# Designing a Minibinder for a Bacterial HPr Family Phosphocarrier Protein

Target sequence: MVERRVVVRLREGVHARPAAQLAQLASEFAATVQLCRDSLVVDARSALGILSLAAEYGAELLIRAEGPDAHEAVECIAAFLQGEKQVRQER

Starting binder sequence: SDDEEELRMLRRDMRLLRRLKEAARRGGRASFADLPLDDDDFEILEREVERQYREFERRRRRRRRRQ

Predicted starting complex, target first:
Amino acid sequence: MVERRVVVRLREGVHARPAAQLAQLASEFAATVQLCRDSLVVDARSALGILSLAAEYGAELLIRAEGPDAHEAVECIAAFLQGEKQVRQER
Amino acid sequence: SDDEEELRMLRRDMRLLRRLKEAARRGGRASFADLPLDDDDFEILEREVERQYREFERRRRRRRRRQ
Repeated sequence: MVERRVVVRLREGVHARPAAQLAQLASEFAATVQLCRDSLVVDARSALGILSLAAEYGAELLIRAEGPDAHEAVECIAAFLQGEKQVRQER
Repeated sequence: SDDEEELRMLRRDMRLLRRLKEAARRGGRASFADLPLDDDDFEILEREVERQYREFERRRRRRRRRQ
């Protein structure tokens, strides 16, 4: 199991579009990924679960992954939440 | 099983989306976890849940063919 804490650096927080993008990213890995905020734990493949975290700019999340590509999954998801992974080109 | 848990998650998400859309129609606005949701937000979320259903079924069909 791989764990990593991150601070959300998406200016509007994890609203509907980033939540859907995160769920899509998580679905590309064989690893199962959870996002945790305080006592809330959600599956990263669930856009509505991600949205329910109400993760605003500056919120701290724990990324927890288990599986063959868990390290890659954690790094990819952390980069997205920290604003380091670009949205697919467009505006 | 993992498949059953994933299917439960997908079904829950679809039901919640339907409830949020109905509430928005009646009130003209909806919010979820204190976030306002507009029509574009619903389309984005629905498209992602549908994508997850298609991917789930693809994986399930692949396993059935091996058996």

The target is a bacterial HPr family phosphocarrier protein. The site includes a helical stretch bearing target Ala16, Arg17, Ala20, Ala23, Gln24 and Ser27, a loop with Arg45 and Ser46, and another helical stretch with Leu48, Leu51 and Ser52. The 67-residue binder meets it with two helices and the loop between them.

All structures and effects on binding described here come from computation, not measurement. Each variant changes the binder and is compared with the parent sequence, the best design up to that point.

## 1. L16Q and F32I

Binder Leu16, in the first helix, rests on target Leu48, while binder Phe32, in the loop, covers target Leu48, Leu51 and Ser52. What do L16Q and F32I do?

Result: The pair is predicted to improve binding, and this variant becomes the parent sequence. Both new residues keep their predecessors' partners, and binder Leu45 takes over from Leu35 against target Leu51. The smaller isoleucine may fit this hydrophobic patch better, though neither change is tested alone.

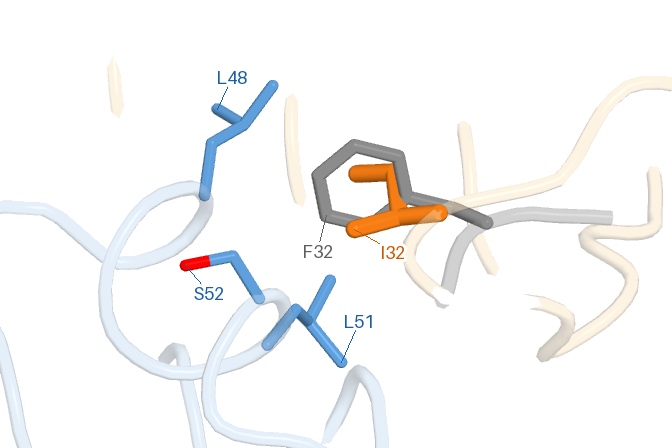
F32I beside target Leu48, Leu51 and Ser52, with the old side chain gray, the new one orange and target residues blue. Here and below, any dashes link polar atoms that lie close in one sampled model; the discussion ignores those that don't recur across predictions.

## 2. Q16S and E48P

Binder Gln16 touches target Leu48. In the second helix, binder Glu48 lies against target Ala20, Ala23 and Gln24 and hydrogen-bonds to the Gln24 backbone. How do Q16S and E48P fare?

Result: The variant comes out behind in the prediction. Ser16 only grazes target Leu48, Pro48 retains just target Ala20, and binder Arg51 loses its hydrogen bond to target Ser27. Shorter side chains probably cover the site less well, and proline may distort the helix.

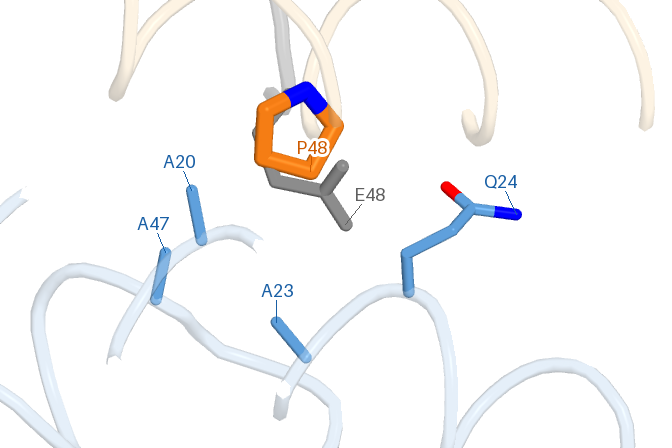
E48P with target Ala20, Ala23, Gln24 and Ala47.

## 3. D13N and R51P

Binder Asp13, in the first helix, hydrogen-bonds to target Ser46 and touches Leu48. Binder Arg51, in the second, meets target Gln24 and bonds to Ser27. What follows from D13N and R51P?

Result: They are predicted to impair binding severely, and the binder cannot be placed reliably on the target. Proline lacks the backbone hydrogen that a helix needs, making it a plausible cause, but losing the charge of Asp13 could also matter.

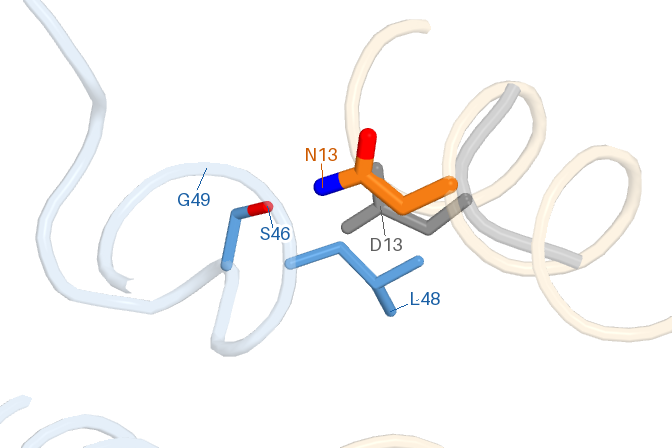
D13N near target Ser46, Leu48 and Gly49, with the variant overlaid on the parent's pose.

## 4. L20Y, D41S and E48R

Binder Leu20, in the first helix, has no lasting target contact. In the second, Asp41 touches target Ala16, and Glu48 spans target Ala20, Ala23 and Gln24. What is the effect of L20Y, D41S and E48R?

Result: This variant comes out far behind in the prediction. Tyr20 stays off the target and Ser41 scarcely reaches target Ala16. Arg48 hydrogen-bonds to target Gln24 and Ser27, while binder Arg51 loses both partners. The arginines, a helical turn apart, may repel each other and compete for the same surface, although the other changes could contribute.

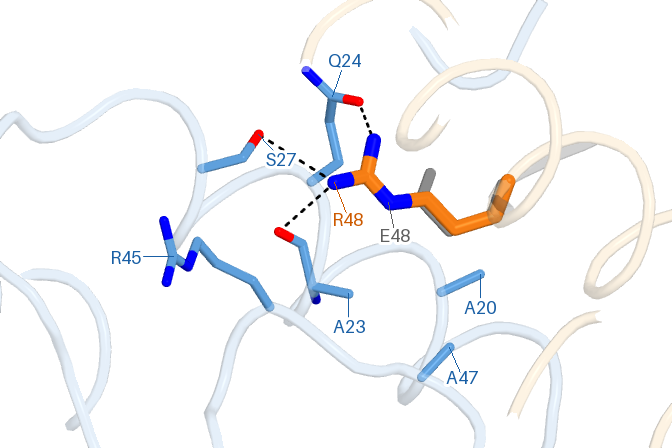
E48R among target Ala20, Ala23, Gln24 and Ser27.

## 5. E6A, A33L and E55D

Binder Glu6, in the first helix, forms a salt bridge with target Arg45. Ala33 in the binder's loop touches target Ser52, and Glu55 in its second helix has no regular partner. How do E6A, A33L and E55D compare with the parent sequence?

Result: Together they are predicted to impair binding. Ala6 gives up the salt bridge, Leu33 still meets target Ser52, and Asp55 remains unengaged. Binder Ile32 leaves target Leu48, and binder Leu35 replaces Leu45 against target Leu51. Either the lost charge pair or a loop shifted by the bulkier leucine could be responsible.

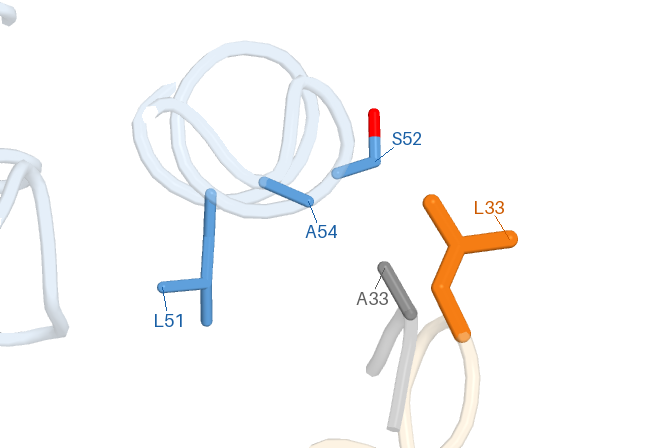
A33L next to target Leu51, Ser52 and Ala54.

## 6. E48H and R51V

Binder Glu48 hydrogen-bonds to the backbone of target Gln24, and binder Arg51 to target Ser27. What happens with E48H and R51V?

Result: Predicted binding is about the same, and the parent sequence stays. His48 covers target Ala20, Ala23 and Gln24 without the hydrogen bond, Val51 loses touch with the target, and binder Gln52 drops its bond to target Ala23. This suggests that covering the surface at binder position 48 matters more than these particular bonds.

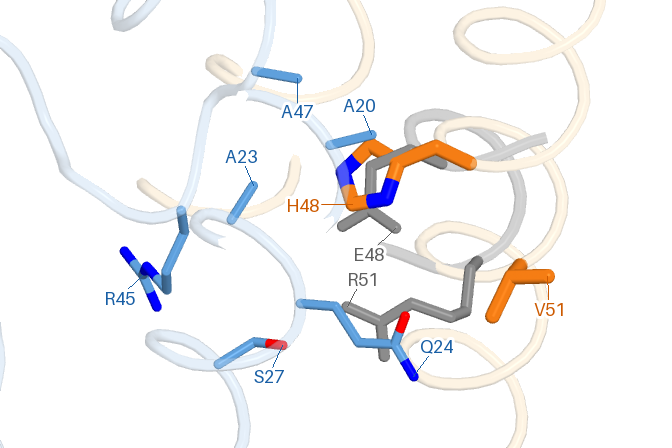
E48H and R51V facing target Ala20, Ala23, Gln24 and Ser27.

## 7. I32V, D41V and Q52S

Binder Ile32 contacts target Leu48, Leu51 and Ser52, and binder Asp41 meets target Ala16. Gln52, in the binder's second helix, hydrogen-bonds to the backbone of target Ala23 and Arg45. Where do I32V, D41V and Q52S leave the design?

Result: It comes out behind in the prediction. Val41 keeps target Ala16, but Val32 loses target Leu48 and binder Ser52 merely brushes target Arg45. Binder Leu45 also parts from target Ala16 and Leu51. The shorter side chains at positions 32 and 52 may lack the necessary reach.

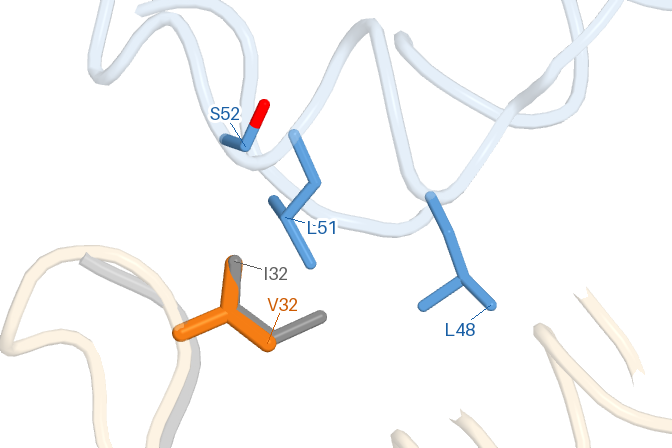
I32V beside target Leu48, Leu51 and Ser52.

## 8. Y53M and E55Q

Neither Tyr53 nor Glu55, both in the binder's second helix, touches the target consistently. What do Y53M and E55Q do?

Result: The variant comes out ahead in the prediction, and both changes are carried forward. Met53 stays off the target, while Gln55 lightly touches target Ser27 and Glu28. Binder Arg59 no longer sits near the like-charged target Arg45. Removing a negative charge near target Glu28 may ease repulsion, but the share due to Y53M is unknown.

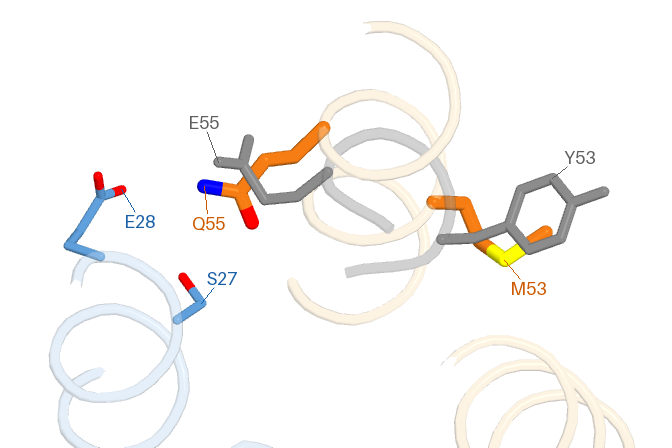
E55Q and Y53M with target Ser27 and Glu28.

## 9. E6H and L17Q

In the first helix, binder Glu6 lies against target Arg45 in a salt bridge, and binder Leu17 rests on target Leu48. How does a variant with E6H and L17Q fare?

Result: It falls far behind in the prediction, with no dependable bound arrangement. A polar glutamine may suit the hydrophobic target Leu48 poorly, but this variant alone cannot separate that from replacing the glutamate.

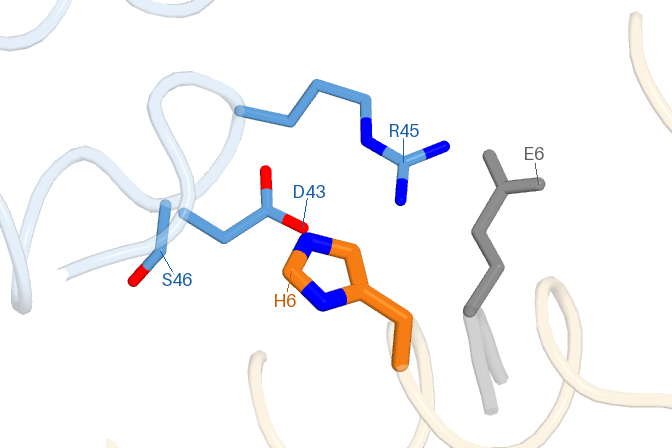
E6H near target Asp43, Arg45 and Ser46, with the variant superimposed on the parent's pose.

## 10. E6D and L17K

The parent sequence still pairs Glu6 with target Arg45 and Leu17 with target Leu48. What about E6D and L17K?

Result: These changes are predicted to impair binding greatly, and again no trustworthy complex emerges. Aspartate preserves the negative charge at position 6, so suspicion shifts toward position 17, where lysine would bring a charge against a hydrophobic surface.

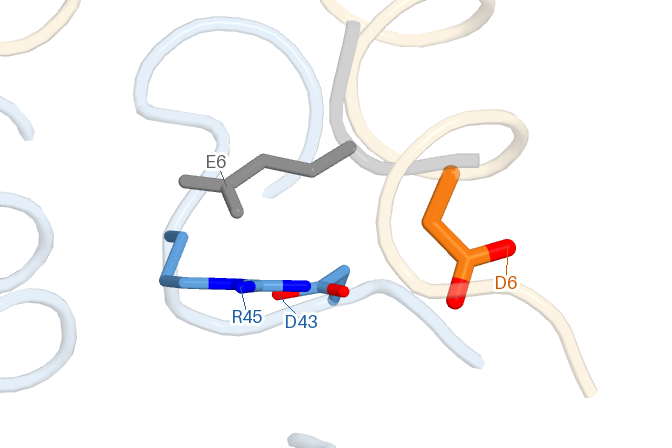
E6D near target Asp43 and Arg45, with the variant overlaid on the parent's pose.

## 11. E6K and E48A

Binder Glu6 offsets the charge of target Arg45, while binder Glu48 covers target Ala20, Ala23 and Gln24. What comes of E6K and E48A?

Result: The prediction puts this variant far behind. Lys6 sets a positive charge against target Arg45, and Ala48 reaches only target Ala20. The hydrogen bond to target Ser27 passes from binder Arg51 to Gln52. Repulsion and reduced coverage are both likely costs, in unknown proportions.

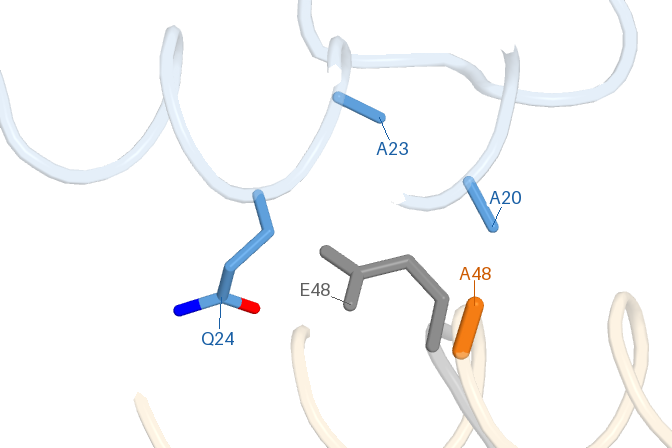
E48A opposite target Ala20, Ala23 and Gln24.

## 12. E6H, F42L and F56V

Binder Glu6 has its salt bridge to target Arg45, whereas Phe42 and Phe56, in the binder's second helix, have no persistent target contact. What is the effect of E6H, F42L and F56V?

Result: The combination is predicted to improve binding and becomes the parent sequence. His6 lies against target Arg45 and hydrogen-bonds to it, while binder Asp2 now supplies a salt bridge. Binder Gln55 gains a bond to the backbone of target Ser27. Leu42 and Val56 remain off the target but could act indirectly, so no single change earns the credit. Since histidine is tolerated here, L17Q was probably the main problem in variant 9.

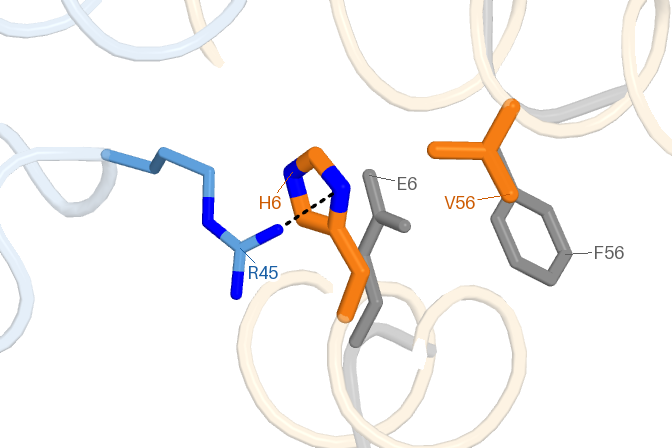
E6H and F56V with target Arg45.

## 13. Q16R and R66Q

Binder Gln16 touches target Leu48, and Arg66, at the end of the binder's second helix, has no regular partner. How do Q16R and R66Q perform?

Result: The variant is roughly level in the prediction and is not kept. Arg16 stays on target Leu48 and adds a hydrogen bond to target Ser52, while Gln66 remains unengaged. The new bond may do little more than replace one to water.

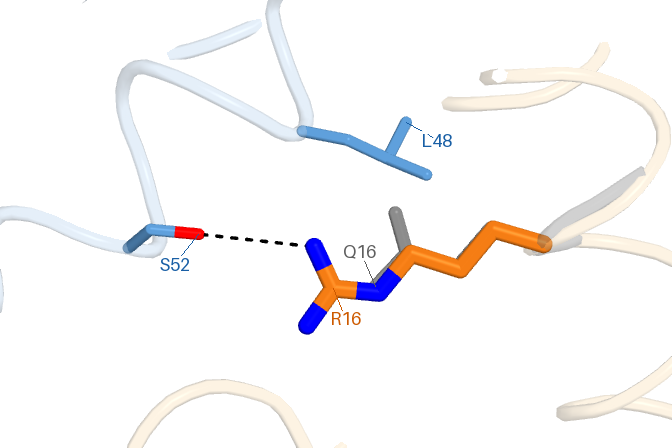
Q16R beside target Leu48 and Ser52.

## 14. E4D, L17I and D40E

Binder Leu17 rests on target Leu48. Glu4 and Asp40, early in the binder's first and second helices respectively, make no lasting contact. What do E4D, L17I and D40E bring?

Result: Predicted binding hardly moves, so the parent sequence stands. Asp4 stays off the target, Ile17 keeps target Leu48, and Glu40 forms a salt bridge with target Arg17 without evident net benefit. Compared with glutamine and lysine, isoleucine suggests that binder position 17 needs a hydrophobic side chain.

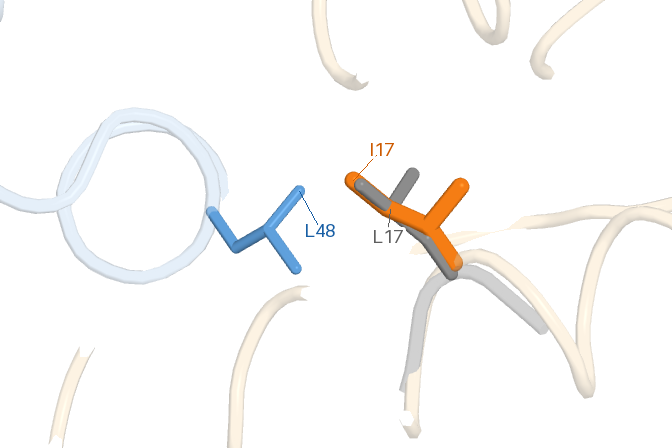
L17I beside target Leu48.

## 15. E22R and R58A

Binder Glu22, in the first helix, and Arg58, in the second, lack stable target contacts. What happens with E22R and R58A?

Result: The prediction is essentially unchanged, and neither change is adopted. The new residues do not engage the target either, so these charges probably lie too far from the site to matter much.

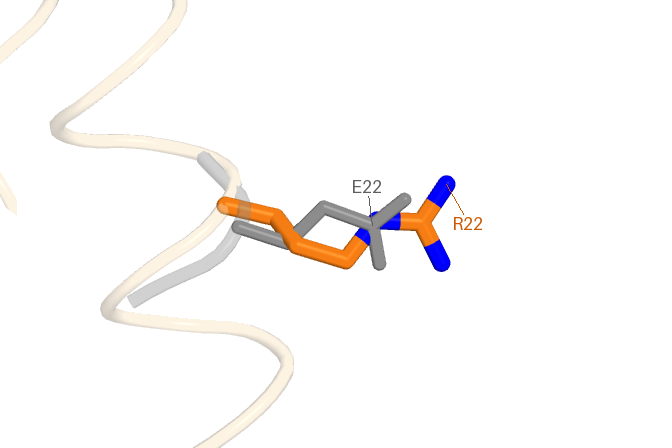
E22R, with no target residue near enough to draw.

## 16. S31A and R58A

Ser31 precedes Ile32 in the binder's loop and, like binder Arg58, has no consistent target partner. How do S31A and R58A fare?

Result: They leave predicted binding about where it was, and the parent sequence is retained. Neither alanine settles against the target, and the serine hydroxyl appears dispensable.

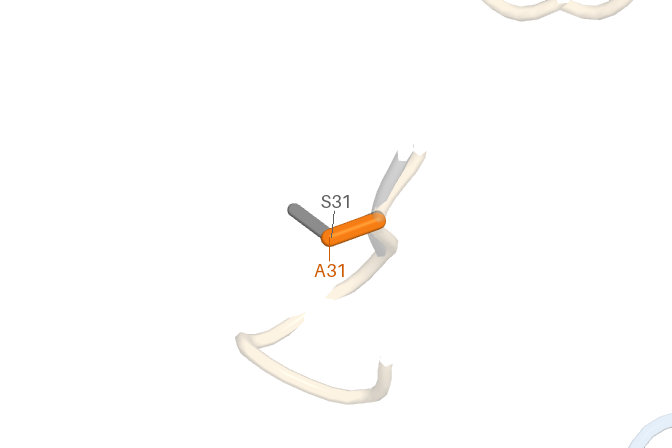
S31A, with no target residue close enough to show.

## 17. D40E and R66A

Binder Asp40 and Arg66 sit at opposite ends of the second helix, neither in sustained contact with the target. What follows from D40E and R66A?

Result: The variant roughly ties in the prediction and is set aside. Neither new residue holds a target contact. The Glu40 salt bridge of variant 14 does not recur, suggesting that it is marginal.

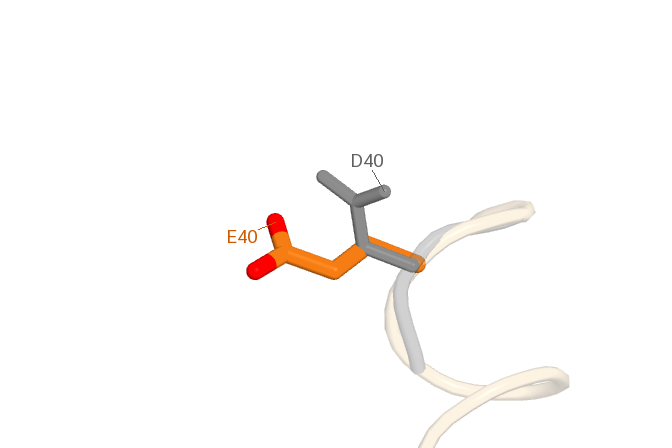
D40E, with no target residue near enough to appear.

## The best design

Variant 12 is the best overall and comes out far ahead of the starting binder in the prediction, with a confidently modelled interface. It carries E6H, L16Q, F32I, F42L, Y53M, E55Q and F56V.

Final binder sequence: SDDEEHLRMLRRDMRQLRRLKEAARRGGRASIADLPLDDDDLEILEREVERQMRQVERRRRRRRRRQ

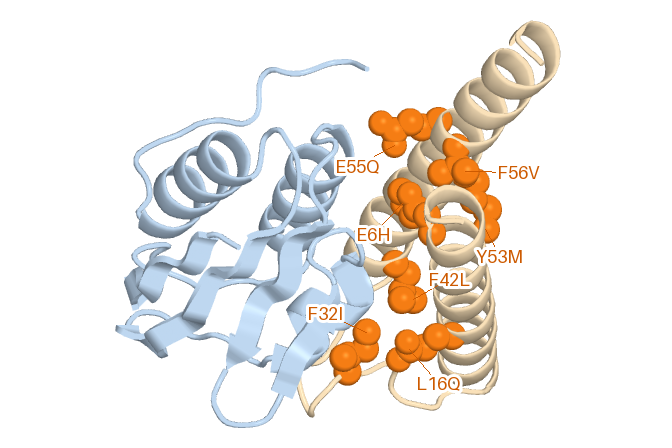
The whole final complex, with the target pale blue, the binder pale orange and side chains that differ from the start as orange spheres.

## What this target wants from a binder

The predictions favor hydrophobic side chains around target Leu48 and Leu51: leucine or isoleucine at binder position 17, isoleucine at 32 and leucine at 45. Binder position 16 accepts glutamine or arginine. Around target Arg45 and Ser46, the favored binder offers Asp2 for a salt bridge, His6 and Asp13 for hydrogen bonds, and Met9 for packing.

Along the target helix from Ala20 to Glu28, the predictions favor a side chain such as glutamate or histidine that covers the surface at binder position 48, and glutamines able to hydrogen-bond at 52 and 55.

They argue against polar residues at binder position 17, lysine at 6, alanine or arginine at 48, shorter side chains at 32 and 52, and proline in the second helix. Each caution is inferred from changes made in combination. Extra polar contacts from binder positions 16 and 40 bring no clear predicted gain.